The target was a PIN domain nuclease from unclassified Syntrophobacterales, possibly a single domain of the protein, with this sequence: MIAVDTNILVRYAVKDDRRQTLLATNFLASHQCYVLKTVLLELIWVLSSPLGYQLGRAMVVGRVRHILGLPTVAMEEALQAAQALDWYLGLVQSCRLNQILTNDSGY

The starting nanobody, numbered sequentially along its chain, was: QVQLVESGGGLAQAGGSLRLSCAASGRTSGILAMAWFRQPPGKEREFVAAGLSASGITYYADSVKGRFTISRDNAKNTVYLQMNSLKPEDTAVYYCAAEGYESIPDGFEFDYWGQGTQVTVSS

Predicted structure:
Amino acid sequence: MIAVDTNILVRYAVKDDRRQTLLATNFLASHQCYVLKTVLLELIWVLSSPLGYQLGRAMVVGRVRHILGLPTVAMEEALQAAQALDWYLGLVQSCRLNQILTNDSGY
Amino acid sequence: QVQLVESGGGLAQAGGSLRLSCAASGRTSGILAMAWFRQPPGKEREFVAAGLSASGITYYADSVKGRFTISRDNAKNTVYLQMNSLKPEDTAVYYCAAEGYESIPDGFEFDYWGQGTQVTVSS
């Protein structure tokens, strides 16, 4: 099982370059991939940020859910990640994305 | 609760180089991204470069791409901006900024800012 890099997930999610999309797709198809919480947060940032792709929340959540639903992909603390995506989309009022994903990360 | 301190600004000739540093202190384990912005005289603050903490993915404004390089020393919690082939239009106050994980819903607001360092490029 391989901890997947944010770059691979971005290439797969955005599909703005045919060659890079093919490489990312083949990587995700041929390896057992593990998505860390920090990588999920970076992916959301890249997809949503004005400095990145500026996608709306529904588009971001849809692309992230598609990735996390791939048969080769496992998510760190998958239940908490699903709740974070519900909150990000505006479906859950009492939780915050950073609280769910960073989980008492005070150092 | 992150403090950012810039250094390395000063006077340079056109075509020259400068290296800016930004040291982060405090609760730095929560930093998602660090960035450089600049405010030219009489203009609004503009984006220069950014880097993500975990992946190292970098972003550059078109006006600096190929000339400026952002890098990070995670052990020192320091981000650098190597500025090569300087032009008079690079003259500005340069600001270091950091975005924490708690700001992800908004994705475009940096939570922490330094006080800035002046870069002046003579023609």
């Amino acid at each position: 099982m391989i901890a997947v890099d944010t770059n691979i997930l971005v290439r797969y999610a955005v599909k703005d370059d045919r060659r890079q999309t093919l490489l990312a797709t083949n990587f995700l198809a041929s390896h057992q991939c593990y998505v860390l919480k920090t990588v999920l947060l970076e992916l959301i940032w890249v997809l949503s940020s004005p400095l990145g792709y500026q996608l709306g929340r529904a588009m971001v959540v849809g692309r992230v859910r598609h990735i996390l639903g791939l048969p080769t992909v496992a998510m760190e603390e998958a239940l908490q990640a699903a709740q974070a995506l519900d909150w990000y989309l505006g479906l859950v009022q009492s939780c915050r994305l950073n609280q769910i994903l960073t989980n008492d990360s005070g150092y | 609760q992150v403090q950012l301190v810039e250094s390395g600004g000063g006077l340079a000739q056109a075509g020259g180089s400068l290296r800016l540093s930004c040291a982060a202190s405090g609760r730095t384990s929560g930093i998602l991204a660090m960035a450089w912005f600049r405010q030219p005289p009489g203009k609004e603050r503009e984006f220069v470069a950014a880097g993500l903490s975990a992946s190292g993915i970098t972003y550059y404004a078109d006006s600096v791409k190929g000339r400026f390089t952002i890098s990070r020393d995670n052990a020192k919690n320091t981000v650098y901006l190597q500025m090569n082939s300087l032009k008079p239009e690079d003259t500005a106050v340069y600001y270091c900024a950091a975005e924490g994980y708690e700001s992800i819903p908004d994705g475009f607001e940096f939570d922490y800012w330094g006080q800035g360092t002046q870069v002046t490029v003579s023609s």

Every structure and binding outcome described here came from a predictive model, and none was measured.

The first mutant, P105→G + D106→Y in CDR3, was a better predicted binder than the start. Glycine kept the backbone hydrogen bond to target R57, though it gave up proline's packing on target L97. The aspartate had only grazed R57, whereas the longer tyrosine lay against target S94 and hydrogen-bonded to target R96. That extra reach may have helped, but the swaps were not tested separately. This mutant became the template, the design on which further swaps were made.

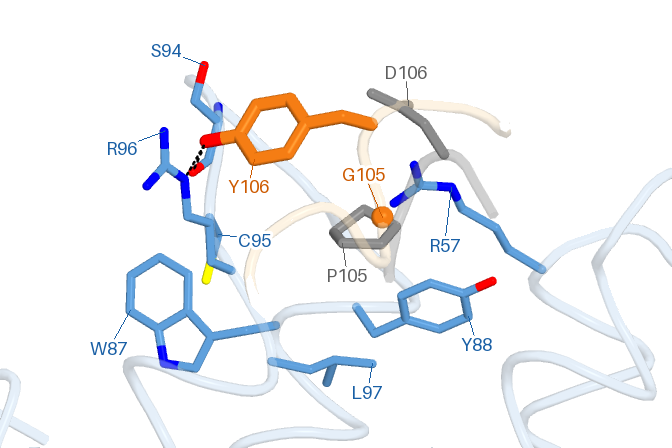
P105→G + D106→Y near target R57, S94, R96 and L97, with old side chains in gray, new ones in orange and target residues in blue. Each close-up shows one of several predicted models, with close polar atoms joined by dashes; the discussion ignores those that don't recur across predictions.

With L32→P + E99→L + Y101→R, predicted affinity fell sharply, and the model could no longer place the nanobody reliably. In the template, L32 of CDR1 rested on target W45, while in CDR3 E99 hydrogen-bonded to that tryptophan and Y101 covered target L41. Shortening one nonpolar contact and putting a charge at another may have disrupted this hydrophobic patch.

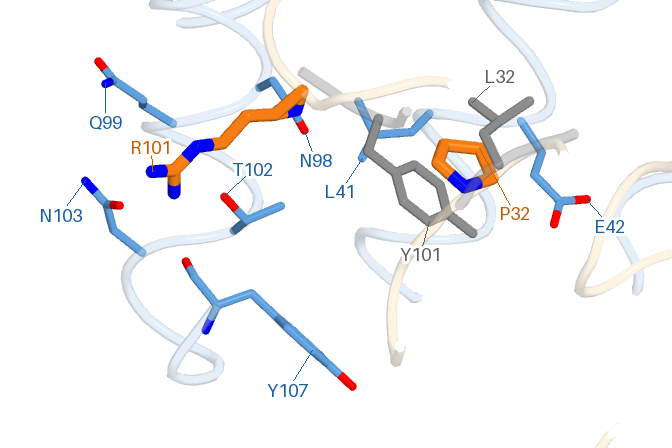
Y101→R and L32→P, with target L41, E42 and T102.

E102→D + Y106→P, both in CDR3, was expected to reduce affinity. Position 102 lost only a faint contact with target N98. Proline at 106, however, merely brushed target Y88 in place of tyrosine's contacts with S94 and R96, and the neighboring G105 lost its bond to target R57. Proline restricts the backbone, so it may have reshaped the loop. Binder A33 gained packing on target W45, but the template stayed.

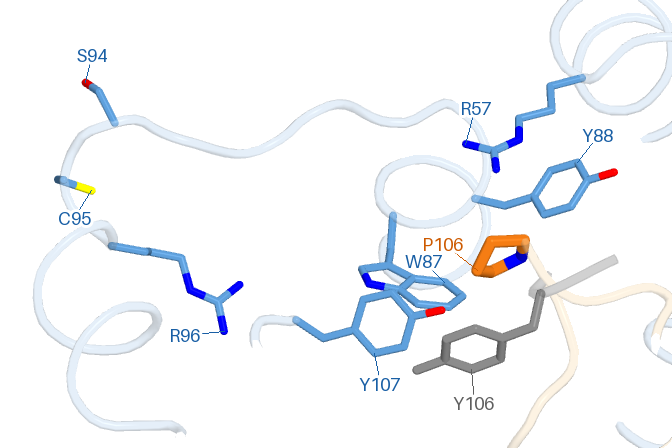
Y106→P, with target R57, Y88, S94 and R96.

I57→L + E102→Y was far inferior by the score and gave no dependable complex. I57, in CDR2, had sat against target T6 and N7, while E102 hardly met the target. Leucine only moves isoleucine's branch point, and tyrosine adds bulk at the edge of the interface, so the old contacts did not explain so large a fall.

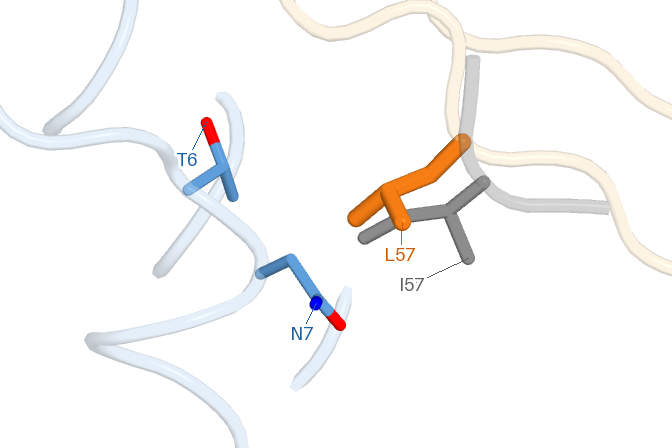
I57→L beside target T6 and N7.

Three CDR2 swaps, L52→V + S55→Y + Y59→W, made a much poorer predicted binder, again without a trustworthy pose. L52 had packed on target E42 and W45, S55 had hydrogen-bonded to E42 through both backbone and side chain, and Y59 had lain on target W45 and L51. Shrinking one residue and enlarging two probably spoiled a close fit.

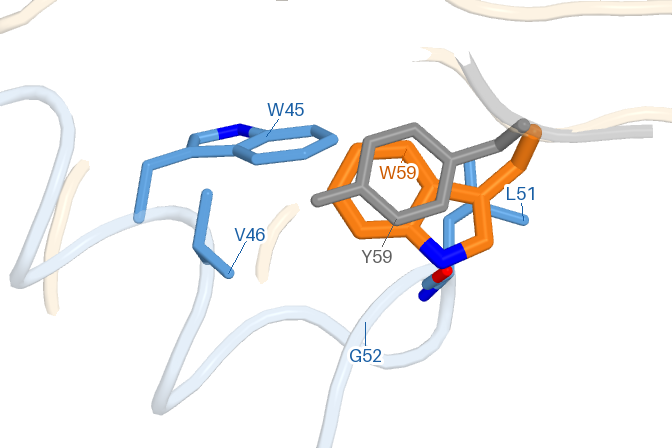
Y59→W, with target W45, V46, L51 and G52.

Predicted affinity also dropped steeply for S55→V + Y101→K + Y106→F, whose placement was uncertain. Each swap removed a hydroxyl, and two of those residues had been hydrogen-bonding: S55 to target E42 and Y106 to target R96. Lysine also put a charge where a ring had covered target L41. Any of these could have contributed.

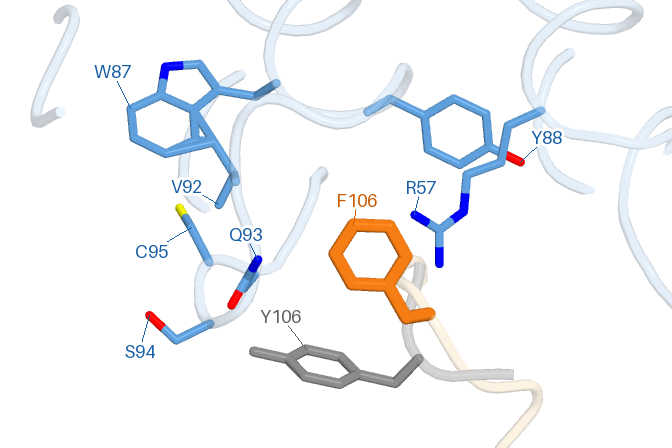
Y106→F, with target R57, W87, Y88 and S94.

S53→M + A54→L + Y59→V, all in CDR2, was expected to enhance affinity. Leucine at 54 kept alanine's backbone bond and packing with target E42 and extended onto target T38 and V39, whose methyl groups suit a nonpolar partner. M53, like the serine, scarcely reached E42. V59 lost tyrosine's contact with target W45 and only skimmed L51, while binder A33 now met W45. The added coverage at 54 seemed the likeliest benefit, and this mutant became the template.

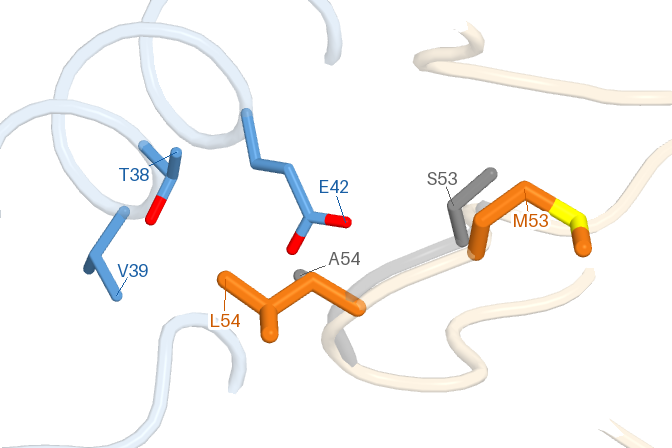
A54→L and S53→M, with target T38, V39 and E42.

L54→F + F108→V + F110→M was inferior by the score. Phenylalanine at 54 retained leucine's contacts and added target L36. In CDR3, though, F108 had spread across target W45, S48, S49 and P50, and valine held none of them. M110 made only a glancing contact where phenylalanine had packed on target L51. Binder Y106 also left target W87. Losing two broad rings probably outweighed the gains.

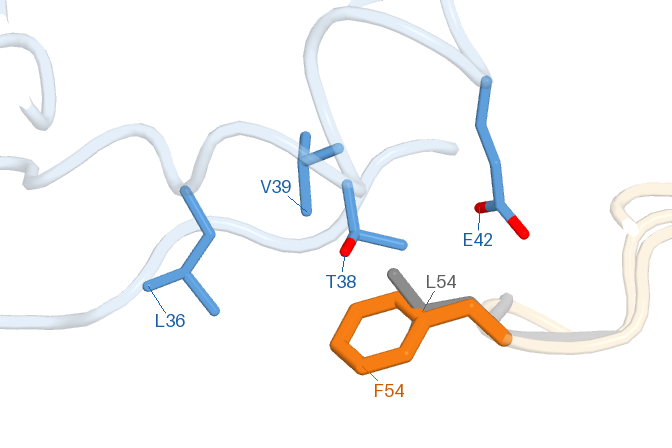
L54→F, with target L36, T38, V39 and E42.

L32→F + A50→Y was expected to reduce affinity greatly, and no convincing complex emerged. L32 had fitted against target L41 and W45, and A50, in CDR2, had just reached target L51. Both swaps introduced large rings near the interface, so crowding was a plausible cause.

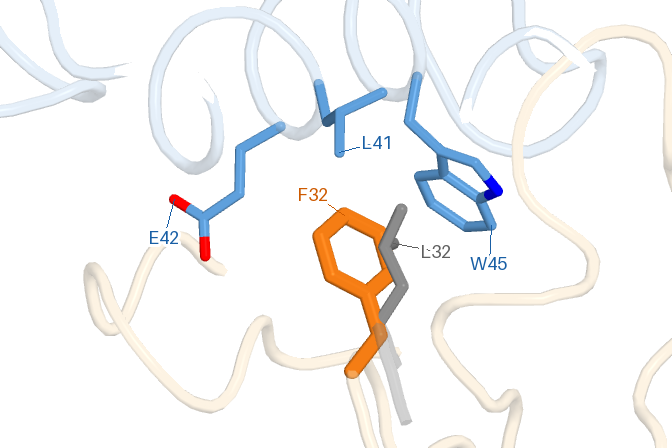
L32→F, with target L41, E42 and W45.

For L54→T + G105→V, predicted affinity fell a long way. Threonine added a hydrogen bond to target E42 but no longer covered T38 and V39. Valine kept the backbone bond to target R57 and met target L91, yet nearby CDR3 contacts disappeared: binder Y101 with target L101, binder I104 with target L97, and binder Y106 with target W87. A branched residue replacing flexible glycine may have shifted the loop.

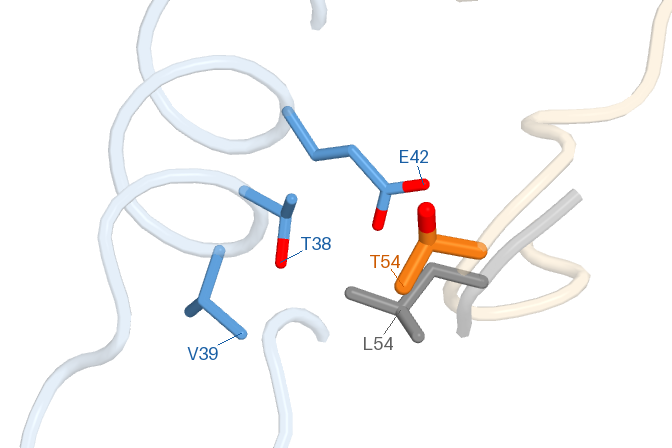
L54→T, with target T38, V39 and E42.

L54→Y + E102→W + G105→T gave a poorer predicted binder. Tyrosine at 54 kept the existing contacts and reached target L36, as phenylalanine had. Tryptophan at 102 found no stable partner where glutamate had met target N98. Threonine at 105 touched target L91 but lost the bond to R57, and binder Y106 again came off target W87, which pointed toward a disturbed CDR3.

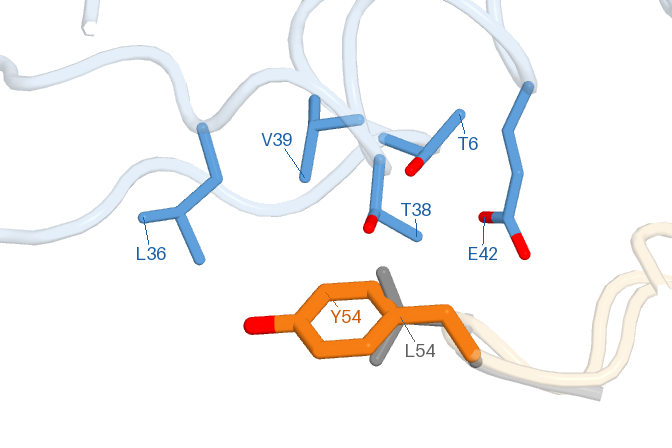
L54→Y, with target L36, T38, V39 and E42.

By the score, L54→M + Y106→W was far inferior, and its pose could not be trusted. L54 had covered target T38, V39 and E42, and in this template Y106 lay against target W87 and R96, hydrogen-bonding to the latter. Both replacements were fairly conservative. Tryptophan's greater bulk and missing hydroxyl may have mattered, but the cause stayed unclear.

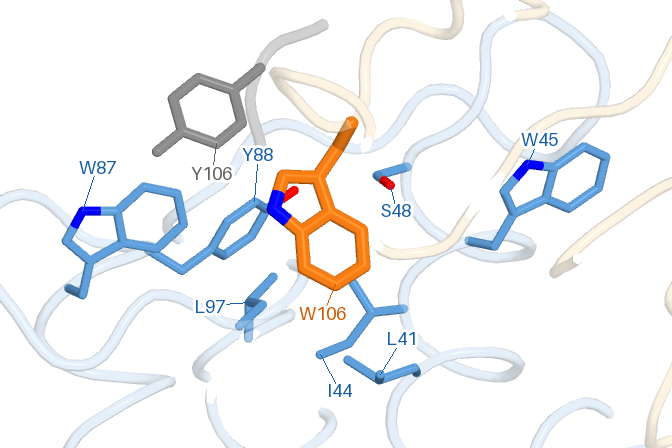
Y106→W, with the mutant laid onto the earlier design's pose and target W45, W87, Y88 and L97 drawn.

L52→F + L54→F sent predicted affinity far down and left the binding mode unresolved. Both leucines had packed on target E42, with L52 also against W45. Phenylalanine at 54 had been accommodated in an earlier mutant, so suspicion fell on the ring at 52, or on two rings competing for space.

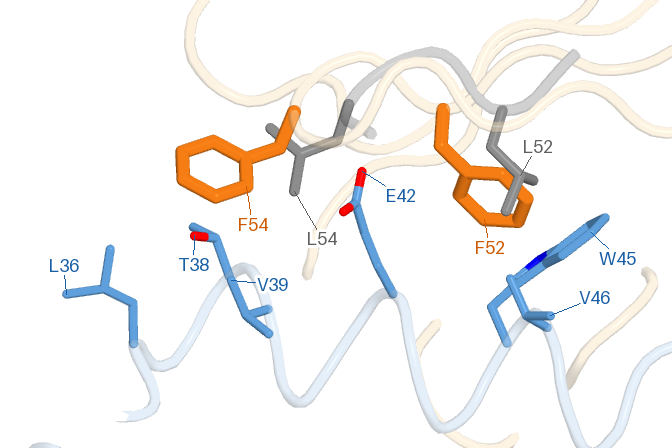
L52→F + L54→F, with target T38, V39, E42 and W45.

L54→S + V59→Y + Y106→D was a far poorer predicted binder. Tyrosine at 59 recovered its packing on target W45 and L51. However, serine at 54 reached only target E42, and aspartate at 106 traded the contacts with target W87 and R96 for a slight touch on R57. Two small polar residues probably left too much surface uncovered.

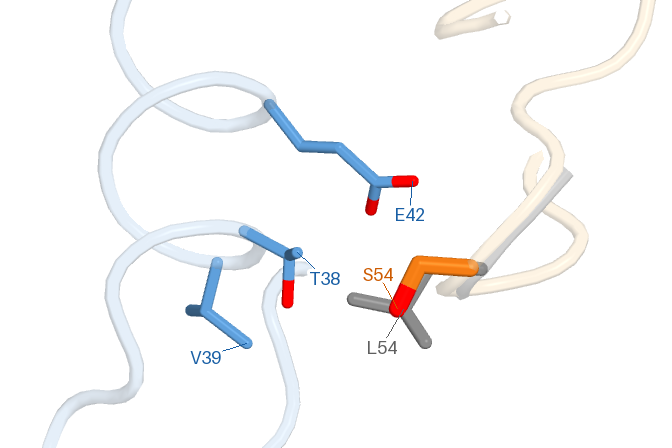
L54→S, with target T38, V39 and E42.

Predicted affinity rose with V59→Y + E99→M + G100→L. Tyrosine again lay on target W45 and L51, this time with L54 and Y106 intact. Methionine replaced glutamate's hydrogen bond to W45 with packing, which suits the broad indole ring. L100, like the glycine, had no lasting target contact. Binder L32 gained target E42, while binder A33, I57 and F110 lost target W45, T6 and L51 respectively. Fuller enclosure of W45 was a reasonable explanation, though no swap was isolated. This mutant became the template.

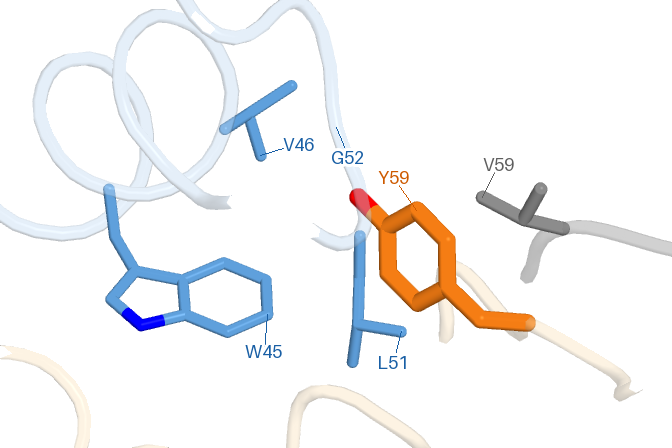
V59→Y, with target W45, V46, L51 and G52.

S55→R + Y106→V + F108→N was expected to reduce affinity severely. Arginine formed a salt bridge with target E42 and a hydrogen bond to target T6, but binder L54 lost its hold on E42 and V39. In CDR3, valine only grazed target W87 and R96, and asparagine only grazed W45 and S48. The new charge pair evidently did not make up for the lost packing.

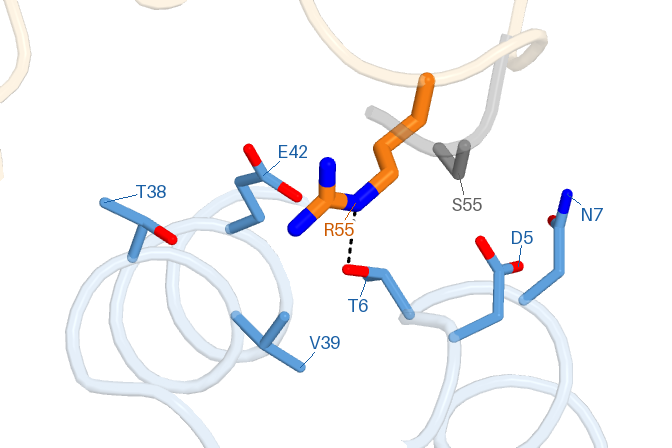
S55→R, with target T6, V39 and E42.

L54→A + M99→I + E109→D ranked as inferior by the score. Alanine kept only the backbone bond to target E42. Isoleucine, shorter than methionine, hardly reached target W45, and binder Y59 and F108 slipped off that ring too. Neither acid at 109 held the target. Thinner nonpolar coverage was the probable cost, despite a new backbone bond from binder E102 to target N98.

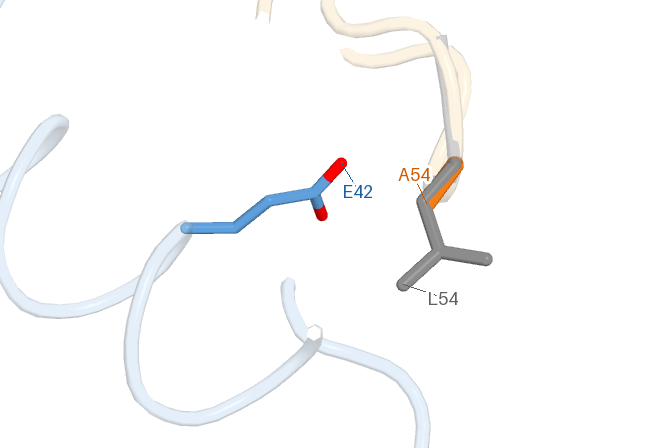
L54→A beside target E42, with the old binder laid onto the new pose.

With M99→I + G105→L + E109→D, predicted affinity fell heavily. I99 again made little contact with target W45, and D109 stayed clear of the target. Leucine at 105 kept the bond to target R57 and met Y88, but binder Y106 lost target W87. Since two swaps were shared with the previous mutant, enlarging G105 appeared costlier than trimming L54.

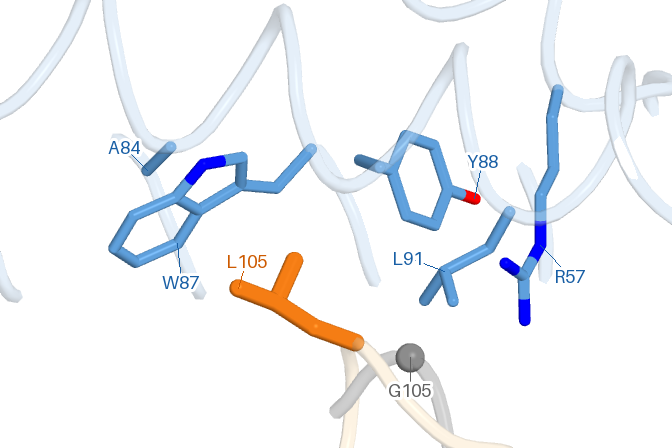
G105→L, with target R57, W87, Y88 and L91.

L54→A + F108→G + E109→D produced a much poorer predicted binder. Alanine touched only target E42, D109 had no steady partner, and glycine gave up all of F108's packing on target W45, S48, S49 and P50. The otherwise identical mutant with M99→I in place of F108→G had fallen less, suggesting that this ring mattered more than methionine's extra reach.

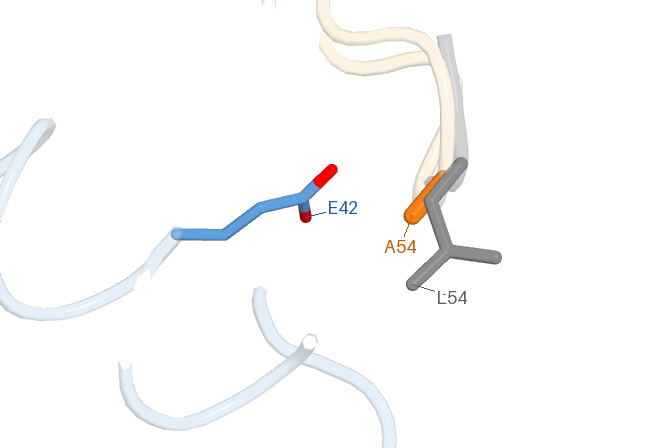
L54→A next to target E42, with the old binder placed on the new pose.

The best design overall was therefore the template carrying S53→M + A54→L + E99→M + G100→L + P105→G + D106→Y, with position 59 back at its original tyrosine. It was a far better predicted binder than the start, with a confidently modelled interface. Its sequence was: QVQLVESGGGLAQAGGSLRLSCAASGRTSGILAMAWFRQPPGKEREFVAAGLMLSGITYYADSVKGRFTISRDNAKNTVYLQMNSLKPEDTAVYYCAAMLYESIGYGFEFDYWGQGTQVTVSS

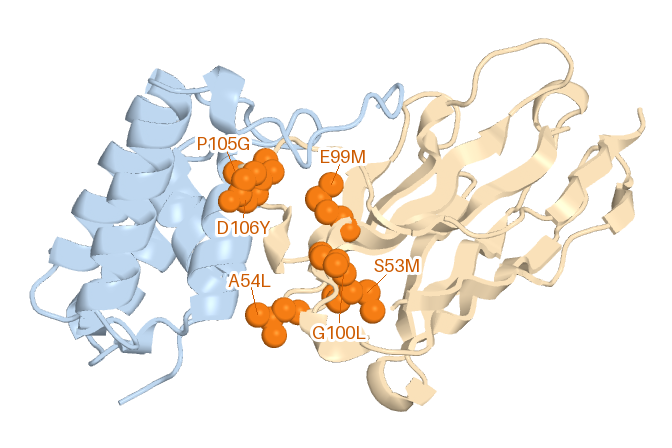
The whole final complex, with the target in pale blue, the binder in pale orange and the side chains that differ from the start as orange spheres.

The predictions favored a binder that surrounded target W45 with nonpolar and aromatic side chains: L32, L52, Y59, M99, I104 and F108. Binder F108 also covered target S48 to P50, framework F47 joined Y59 on target L51, and binder Y101 and I104 covered target L41. At target E42, they favored backbone hydrogen bonds from binder positions 54 and 55, a small hydroxyl at 55, and leucine at 54 to reach target T38 and V39. In CDR3, they favored glycine at 105, bonded to target R57, followed by tyrosine against target W87.

Because every mutant combined swaps, the warnings were also inferences. The predictions disfavored small residues at 54 and 108, larger side chains at 55 and 105, rings at 32 and 52, a positive charge at 101, and every replacement tried for Y106. An added hydrogen bond or salt bridge to target E42 was not enough when the surrounding packing was lost.